Researcher: The target is a DUF952 domain-containing protein, possibly just one domain of it, and the binder is an antibody Fv.

Target sequence: MALIFHLTYKDAWEAAKPTGEYAAPSLVEEGFIHCSKDIPQLLKVSARLYPGDANLLVLDVDLDKLNSPIKEEPSRSGEIYPHIYGMLNADAVVRERVLKVDADGQHFLEV

Starting design: VH: QVQLKESGPGLVAPSQSLSITCTVSGFSLTSSFVNWVRQPPGKGLEWLGMIFSTGLTLYNSALKSRLSISKDNSKSQVFLKMNSLHTDDTARYYCARSERVYFKYWGQGTTLTVSS VL: DIQMTQSPASLSASVGETVTITCRASGNLYGYVAWYQQKQGKSPQLLVYYASNLADGVPSRFSGSGSGTQYSLKINSLQPEDFGSYYCQHSFILPFTFGGGTKLEIK

Co-folded model of the target and the binder:
């Protein structure tokens, strides 16, 4: 099972989940949904863009179930990130995890 | 200069279909996102949907079953099609170019009246 | 769907006054809010994006603020050219929705 990971606001995912399809704000803003290749990459994004935010979920996306195409594209830093060019079908999400915040404000996932 | 202009039939009978054309200039449809928004007389604004530079379309779920957005990049045209018209579809129809998630450039709008 | 409740629906004010228009959302918008001005018979014009950024060419007497579920547009020292309708709009999740509008009339 090949996985990529999407960082989302809880409210956005919960609103989209019963409709069967999800459009992250970046899809409309930039034309694609930002994803991460692994959890270390995702945690860099969470620390940079959402410092201390307790309202986040990590979605595990199964590439075999995803209806929309993926492109692997460089960020400003040159690091390669997977981008979903279309809606994320909800049945491609095989796991949801709360991204927790420790006492120092750092994001982590429960083992 | 970025410009958008809508053109449509003006008056259409109920149950018929609508096609409105947005003709753009000053930018390329291969690098821009275009939205459709309508405004019934004396009322507020309603987002209908959009088409991406790639041709991906998104729709307002309330209208999705009746609505189709397409484009011809070489003619600089975006098309809004709507089936099964009701008198409630009477409105001014705008096309607008997105700057990220906000609509900076708007056409003048074209009025559609749906009446027997 | 996130509902946008805009208030007041209409407002009369004199030139030189300061007015505030408010939008309340049924869910957190995370700052994904824009404000538009629409003069009678004309297309909407963008005033504010991402809750608080002024669009190019918009006078500094306009300002946007807010977070979470509540956002405001403030017009300081109202001018004759400011009358018309004002709309908030969210772009956080689909569908994008507009507030019901505020008609601003000059006394």
């Amino acid at each position: 099972m090949a996985l990529i990971f999407h960082l989302t606001y809880k409210d956005a995912w919960e609103a989209a989940k019963p409709t069967g399809e999800y459009a992250a704000p970046s899809l409309v803003e930039e034309g694609f949904i930002h994803c991460s290749k692994d959890i270390p990459q995702l945690l860099k994004v969470s620390a940079r863009l959402y410092p201390g935010d307790a309202n986040l979920l990590v979605l595990d996306v199964d590439l075999d179930k995803l209806n929309s195409p993926i492109k692997e594209e460089p960020s400003r830093s040159g690091e390669i990130y997977p981008h979903i060019y279309g809606m994320l079908n909800a049945d491609a999400v095989v796991r949801e995890r709360v991204l927790k915040v420790d006492a120092d404000g750092q994001h982590f996932l429960e083992v | 200069q970025v410009q958008l202009k809508e053109s449509g039939p003006g008056l259409v009978a109920p149950s018929q279909s609508l096609s409105i054309t947005c003709t753009v200039s000053g930018f390329s449809l291969t690098s821009s996102f275009v939205n459709w928004v309508r405004q019934p007389p004396g009322k507020g604004l309603e987002w209908l949907g959009m088409i991406f530079s790639t041709g991906l379309t998104l729709y307002n779920s309330a209208l999705k079953s009746r609505l189709s957005i397409s484009k011809d990049n070489s003619k600089s045209q975006v098309f809004l099609k709507m089936n099964s018209l009701h008198t409630d579809d009477t409105a001014r129809y705008y096309c607008a170019r997105s700057e990220r998630v906000y609509f900076k450039y708007w056409g003048q709008g074209t009025t559609l009246t749906v009446s027997s | 769907d996130i509902q946008m409740t805009q208030s007041p629906a209409s407002l009369s004010a004199s030139v030189g006054e300061t007015v505030t228009i408010t939008c309340r959302a049924s869910g957190n918008l995370y700052g994904y809010v824009a404000w538009y001005q629409q003069k009678q018979g004309k297309s909407p014009q963008l005033l504010v994006y991402y809750a608080s950024n002024l669009a190019d060419g918009v006078p500094s007497r306009f300002s946007g603020s807010g977070s979470g579920t509540q956002y405001s547009l403030k017009i300081n020292s109202l001018q004759p050219e400011d009358f018309g309708s004002y709309y908030c709009q969210h772009s956080f999740i689909l569908p994008f929705t507009f507030g019901g509008g505020t008609k601003l009339e000059i006394k």

Where is the binding site?

Modeller: It centres on helical residues P25 and L27 to E30, followed by loop residue G31. Around them lie Y9 in a strand, D11 and A12 in a helix, and loop residues including A23 and Y85 to M87. All structures and effects here are predictions, with no binding measurements behind them.

H: and L: mark the binder's heavy and light chains, while target residues have no prefix. Numbering runs sequentially along each chain. Each trial modifies the best design so far and is compared with it.

Researcher: How does L:Y30L/L:L94Y/L:F96M change affinity for the target?

Modeller: It probably lowers it sharply, so the starting design stays. Originally, L:Y30 in CDR-L1 rests against Y9 and hydrogen-bonds to D11, while in CDR-L3, L:L94 meets A23 and L:F96 meets V28. The variant cannot be placed reliably. Leucine cannot make that hydrogen bond, but any of the substitutions could be responsible.

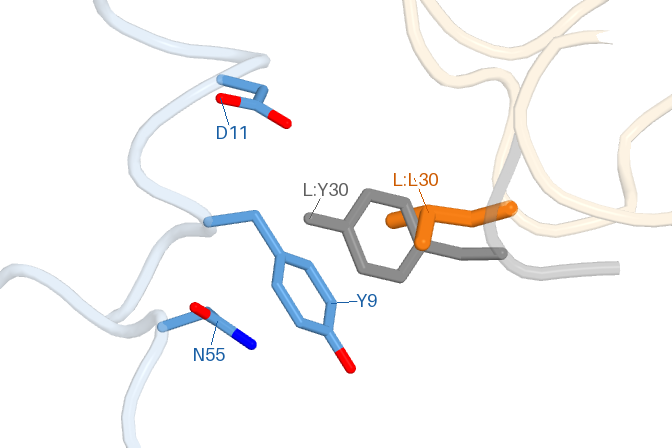
L:Y30L near target Y9, D11 and N55, with the old side chain gray, the new one orange and target residues blue. Here and below, any dashes link polar atoms that lie close in one sampled model; a bond that most other predictions lack is treated as absent in the text.

Researcher: Does H:F52L/H:L56V/H:R100G leave binding unchanged?

Modeller: No, predicted binding goes up, and this becomes the best design so far. In CDR-H2, H:F52 covers L27, V28 and G31, whereas leucine keeps only L27. Valine at H:56 just grazes Y85 and G86, where leucine sat against G86. In CDR-H3, glycine gives up the salt bridge from H:R100 to E29. Elsewhere, H:F33 gains V28 and L:F92 loses P25. Smaller side chains may let the loops settle better, though no single substitution can be credited.

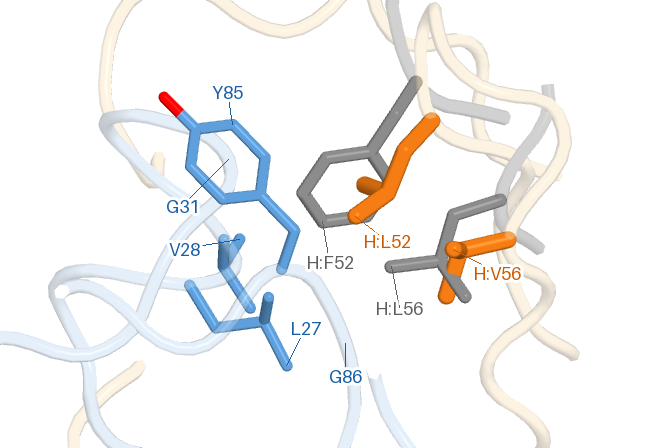
H:F52L and H:L56V with target L27, V28, G31, Y85 and G86.

Researcher: If we introduced H:F33W/H:L52F/L:L94F, should we expect the binder to improve?

Modeller: No, expect a steep decline. Beforehand, H:F33 in CDR-H1 lies against V28, E30 and G31, H:L52 against L27, and L:L94 against A23. Afterwards, no dependable binding arrangement emerges. Every replacement is larger, so crowding is a possible cause.

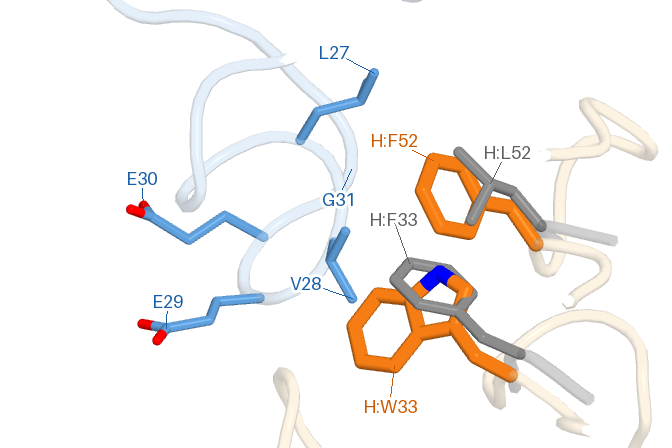
H:F33W and H:L52F beside target L27 through G31.

Researcher: Would the H:L58W/L:Y32F/L:L94I variant outcompete the best design so far?

Modeller: No, it is predicted to lose by a wide margin. H:L58 normally touches L27 and M87, L:Y32 touches P25, and L:L94 touches A23. The variant's position on the target is uncertain, so I cannot separate the effects of tryptophan's bulk, the missing hydroxyl and isoleucine's branching.

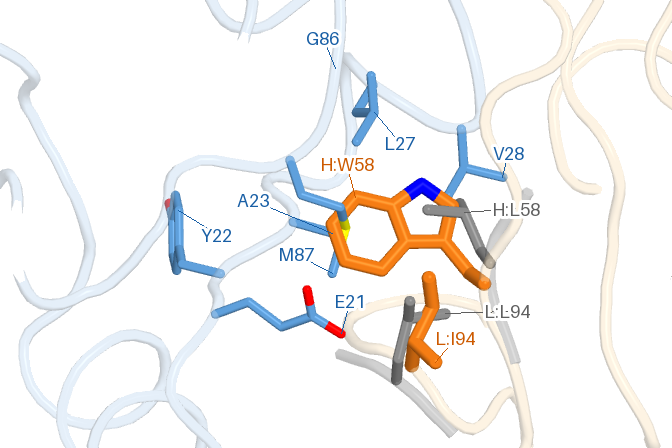
H:L58W and L:L94I laid onto the earlier design's pose, near target A23, L27, V28 and M87.

Researcher: What does L:L29V do to the binder's affinity?

Modeller: Nothing meaningful; predicted affinity holds steady, and the substitution is not kept. Neither side chain at this CDR-L1 position makes lasting contact with the target. L:F92 regains P25, without evident benefit.

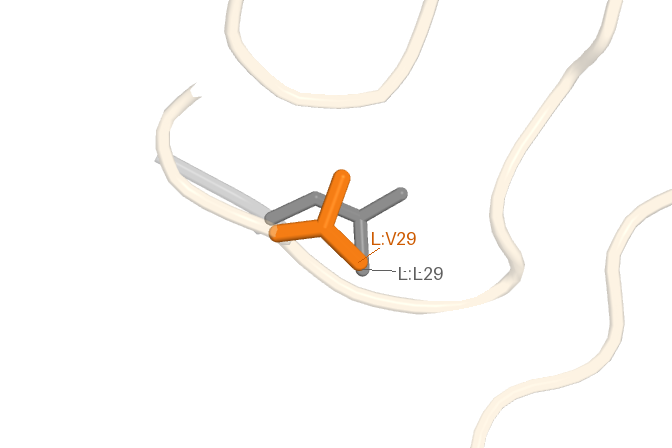
L:L29V, with no target residue close enough to be drawn.

Researcher: I'd welcome your opinion on whether L:Y30T pushes affinity up or down.

Modeller: Far down, by prediction. Threonine still meets Y9 but loses tyrosine's contact and hydrogen bond with D11, although L:F92 now touches D11. Threonine has a hydroxyl too, but presumably holds it too close to the backbone to reach.

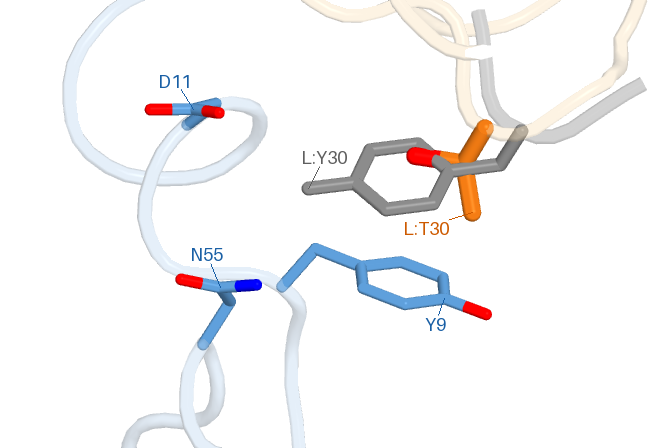
L:Y30T with target Y9, D11 and N55.

Researcher: How does H:L52F alone change affinity?

Modeller: It probably lowers it greatly. The restored phenylalanine keeps L27 and adds V28, so the contacts don't explain the loss. The ring may fit less comfortably than leucine in this background. This substitution could also be enough to account for the decline with H:F33W/H:L52F/L:L94F.

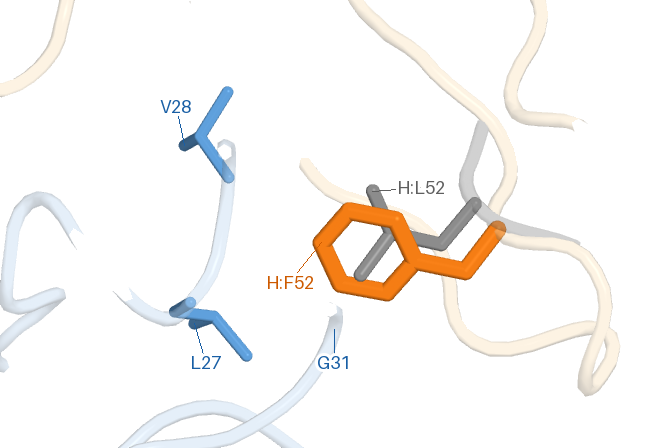
H:L52F with target L27, V28 and G31.

Researcher: Does H:V56A/H:L58I/L:Y50I leave binding unchanged?

Modeller: No, computed binding goes down heavily. Alanine at H:56 loses the faint contact with Y85 and G86, while isoleucine at H:58 still meets L27 and M87. In CDR-L2, replacing L:Y50 removes a hydrogen bond to E29. That is a plausible cost, but this trial does not isolate it.

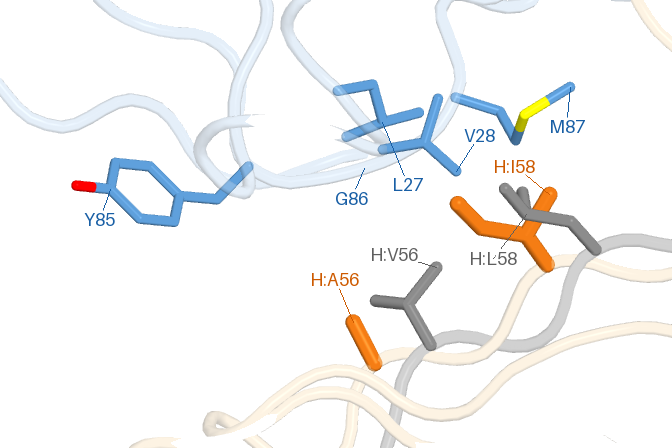
H:L58I and H:V56A near target L27, V28 and Y85 through M87.

Researcher: If we introduced L:Y30V/L:Y32L/L:F92W, should we expect improvement?

Modeller: No, expect a large decline. Tryptophan at L:92 keeps Y9 and A12 and adds P25. However, the shorter replacements for the tyrosines both lose steady contact, L:30 with Y9 and D11, and L:32 with P25. Those losses may outweigh anything the larger ring offers.

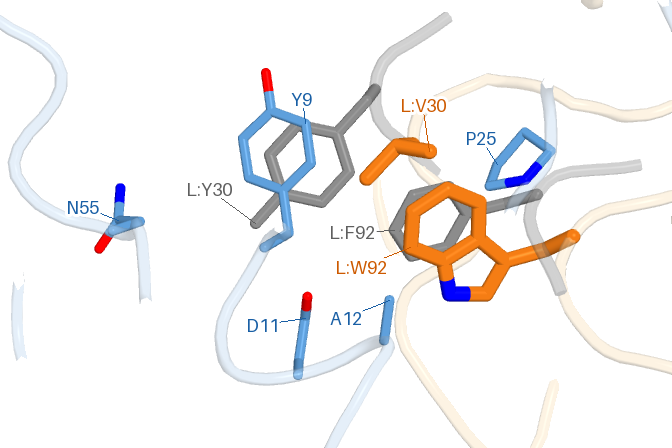
L:F92W and L:Y30V with target Y9, D11, A12 and P25.

Researcher: Would L:Y30R outcompete the best design so far?

Modeller: Plausibly not; they look evenly matched in prediction, so tyrosine stays. Arginine keeps the Y9 contact and trades the hydrogen bond to D11 for a salt bridge, while L:F92 regains P25. Its long chain and flat, charged tip seem able to do both of tyrosine's jobs.

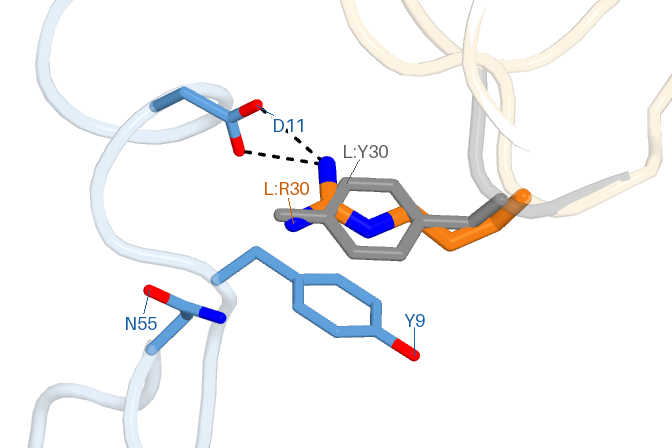
L:Y30R with target Y9, D11 and N55.

Researcher: What does L:Y30K do to affinity?

Modeller: It lowers predicted affinity substantially. Like arginine, lysine touches Y9 and forms a salt bridge with D11, so these contacts don't explain the difference. Perhaps the position needs a flat group, which tyrosine and arginine have and lysine and threonine lack. Positive charge alone appears insufficient.

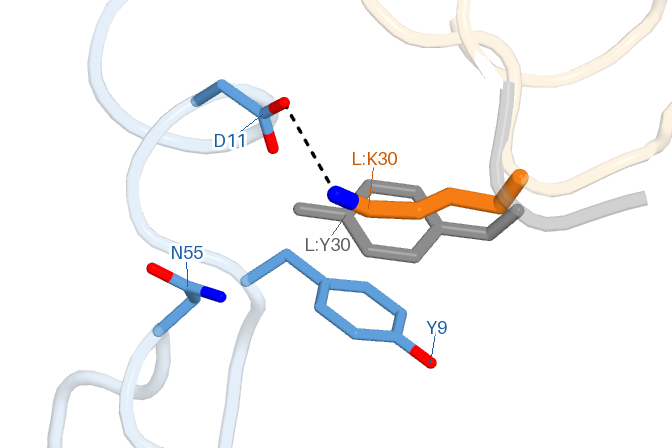
L:Y30K with target Y9, D11 and N55.

Researcher: Would you say H:V101A pushes affinity up or down?

Modeller: Up, in the prediction, making this the best design so far. Valine in CDR-H3 touches V28 and E29, while alanine keeps only E29, and L:F92 recovers P25. That recovery also occurs in trials with no gain, so relief of crowding near V28 seems a likelier explanation.

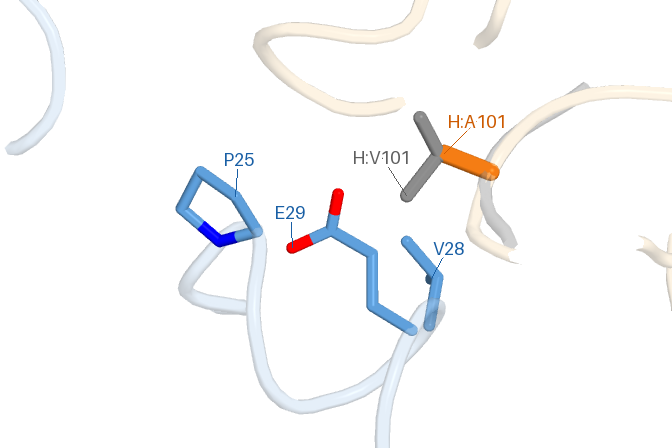
H:V101A with target P25, V28 and E29.

Researcher: How does L:F96L change affinity?

Modeller: It probably raises it, and this substitution is carried forward too. Phenylalanine sits against V28, whereas leucine only brushes it. My inference is that V28 is better accommodated by a smaller neighbour that is still hydrophobic.

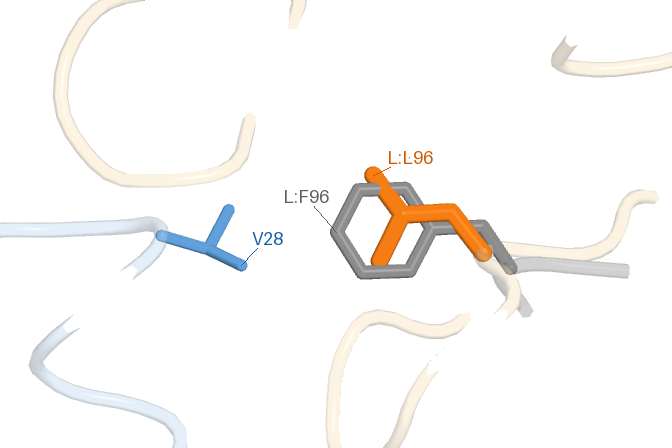
L:F96L beside target V28.

Researcher: Does H:F33K/L:Y30I/L:Y32H leave binding unchanged?

Modeller: No, predicted binding drops a long way. Lysine at H:33 exchanges contacts with E30 and G31 for V28 and a hydrogen bond to the E29 backbone. Histidine at L:32 keeps P25 and hydrogen-bonds to E29, which tyrosine simply touched. Isoleucine at L:30 holds Y9 but loses D11. That echoes the threonine trial, although the blame may be shared.

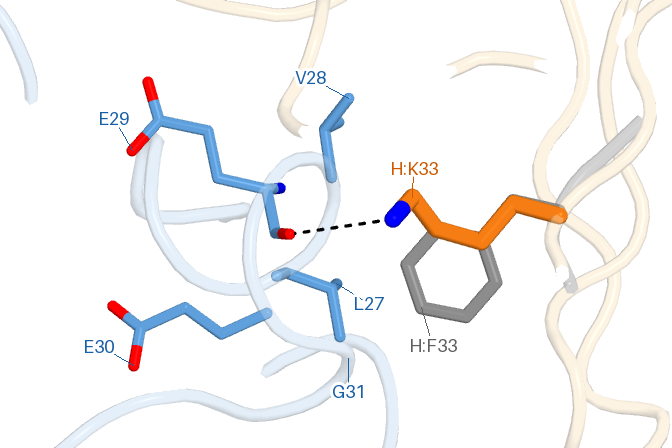
H:F33K alongside target L27 through G31.

Researcher: If we introduced H:L58F/H:G100T/L:S91I, should we expect improvement?

Modeller: No, expect a major decline. Phenylalanine at H:58 retains L27 and M87. Threonine at H:100 skims only E29, where glycine skimmed V28 as well. Isoleucine at L:91 extends serine's faint P25 contact to V28 and E29, and both H:A101 and L:L94 gain V28. Renewed crowding there is possible, but no one substitution is implicated.

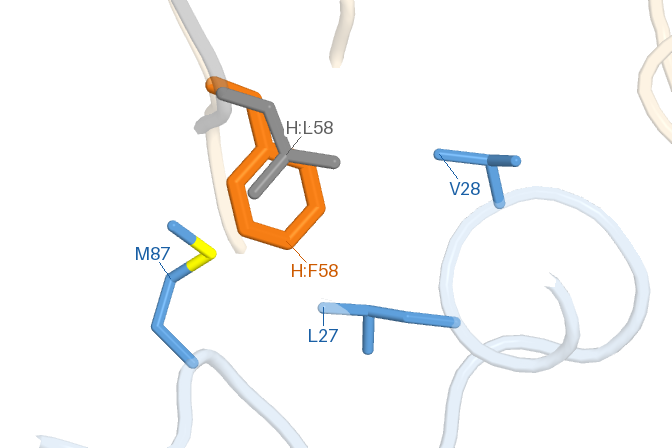
H:L58F with target L27, V28 and M87.

Researcher: Would H:G100K outcompete the best design so far?

Modeller: Plausibly not; the predictions are about level, and glycine stays. Lysine brushes E29 and E30 instead of V28 and E29. Despite these acidic neighbours it forms no salt bridge, and its charge brings no apparent advantage.

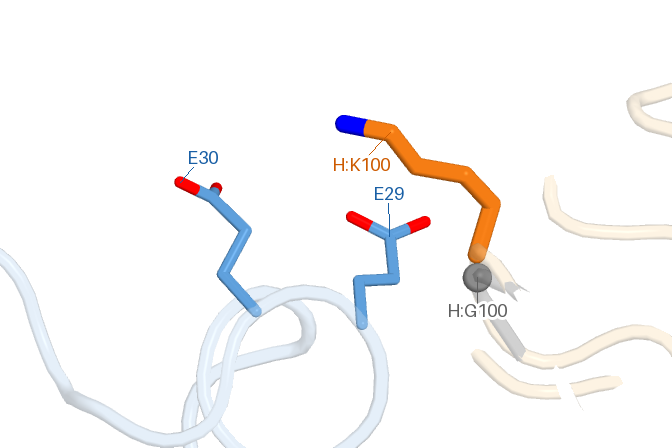
H:G100K near target E29 and E30.

Researcher: What does H:G100F do to affinity?

Modeller: Nothing meaningful is predicted, so it is not adopted. The ring lies against E29, which glycine only grazes. With glycine, lysine and phenylalanine faring alike, this position seems to have room to spare and to contribute little.

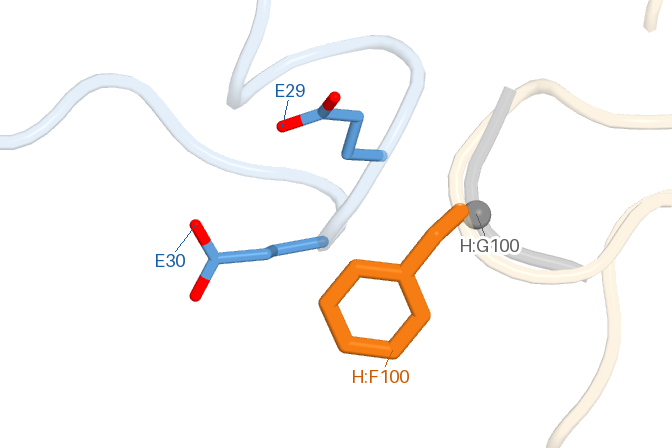
H:G100F near target E29 and E30.

Researcher: Which design comes out best overall?

Modeller: The one carrying H:F52L/H:L56V/H:R100G/H:V101A/L:F96L. It is predicted to bind far better than the start, with a confidently modelled interface.

Final design: VH: QVQLKESGPGLVAPSQSLSITCTVSGFSLTSSFVNWVRQPPGKGLEWLGMILSTGVTLYNSALKSRLSISKDNSKSQVFLKMNSLHTDDTARYYCARSEGAYFKYWGQGTTLTVSS VL: DIQMTQSPASLSASVGETVTITCRASGNLYGYVAWYQQKQGKSPQLLVYYASNLADGVPSRFSGSGSGTQYSLKINSLQPEDFGSYYCQHSFILPLTFGGGTKLEIK

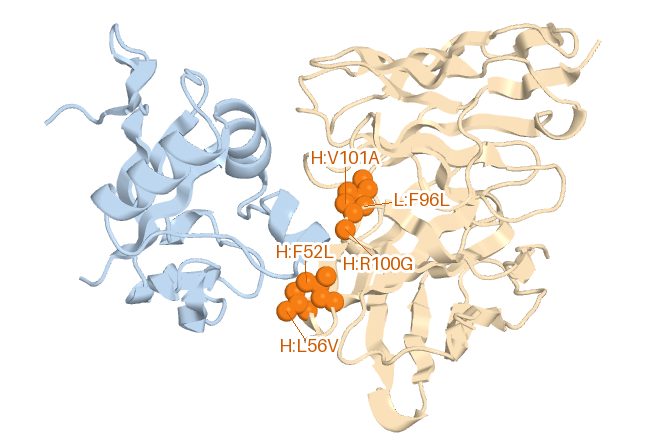
The whole final complex, with the target pale blue, the binder pale orange and side chains that differ from the start as orange spheres.

Researcher: What does this target want from a binder?

Modeller: The predictions favor modest hydrophobic side chains around L27 to E29: leucine at H:52 and L:96, and alanine at H:101. Beside Y9 and D11, they favor a long, flat side chain that donates a hydrogen bond at L:30, either tyrosine or arginine. H:100 is tolerant and needs no positive charge.

The final interface also uses aromatics, with H:F33 against E30 and G31, L:Y32 against P25 and E29, and L:F92 across Y9, D11, A12 and P25. Among aliphatic residues, H:M50 meets V28, H:V56 meets G86, H:L58 meets L27 and M87, L:I93 meets A12, and L:L94 meets A23 and M87. H:T54 touches Y85, and framework residue H:K64 forms a salt bridge with E21. None of these is varied alone, so their individual needs are less certain.

The predictions argue against threonine or lysine at L:30, phenylalanine at H:52, and added bulk around V28. Every substitution kept makes a side chain smaller, suggesting that a comfortable fit matters more here than extra contacts.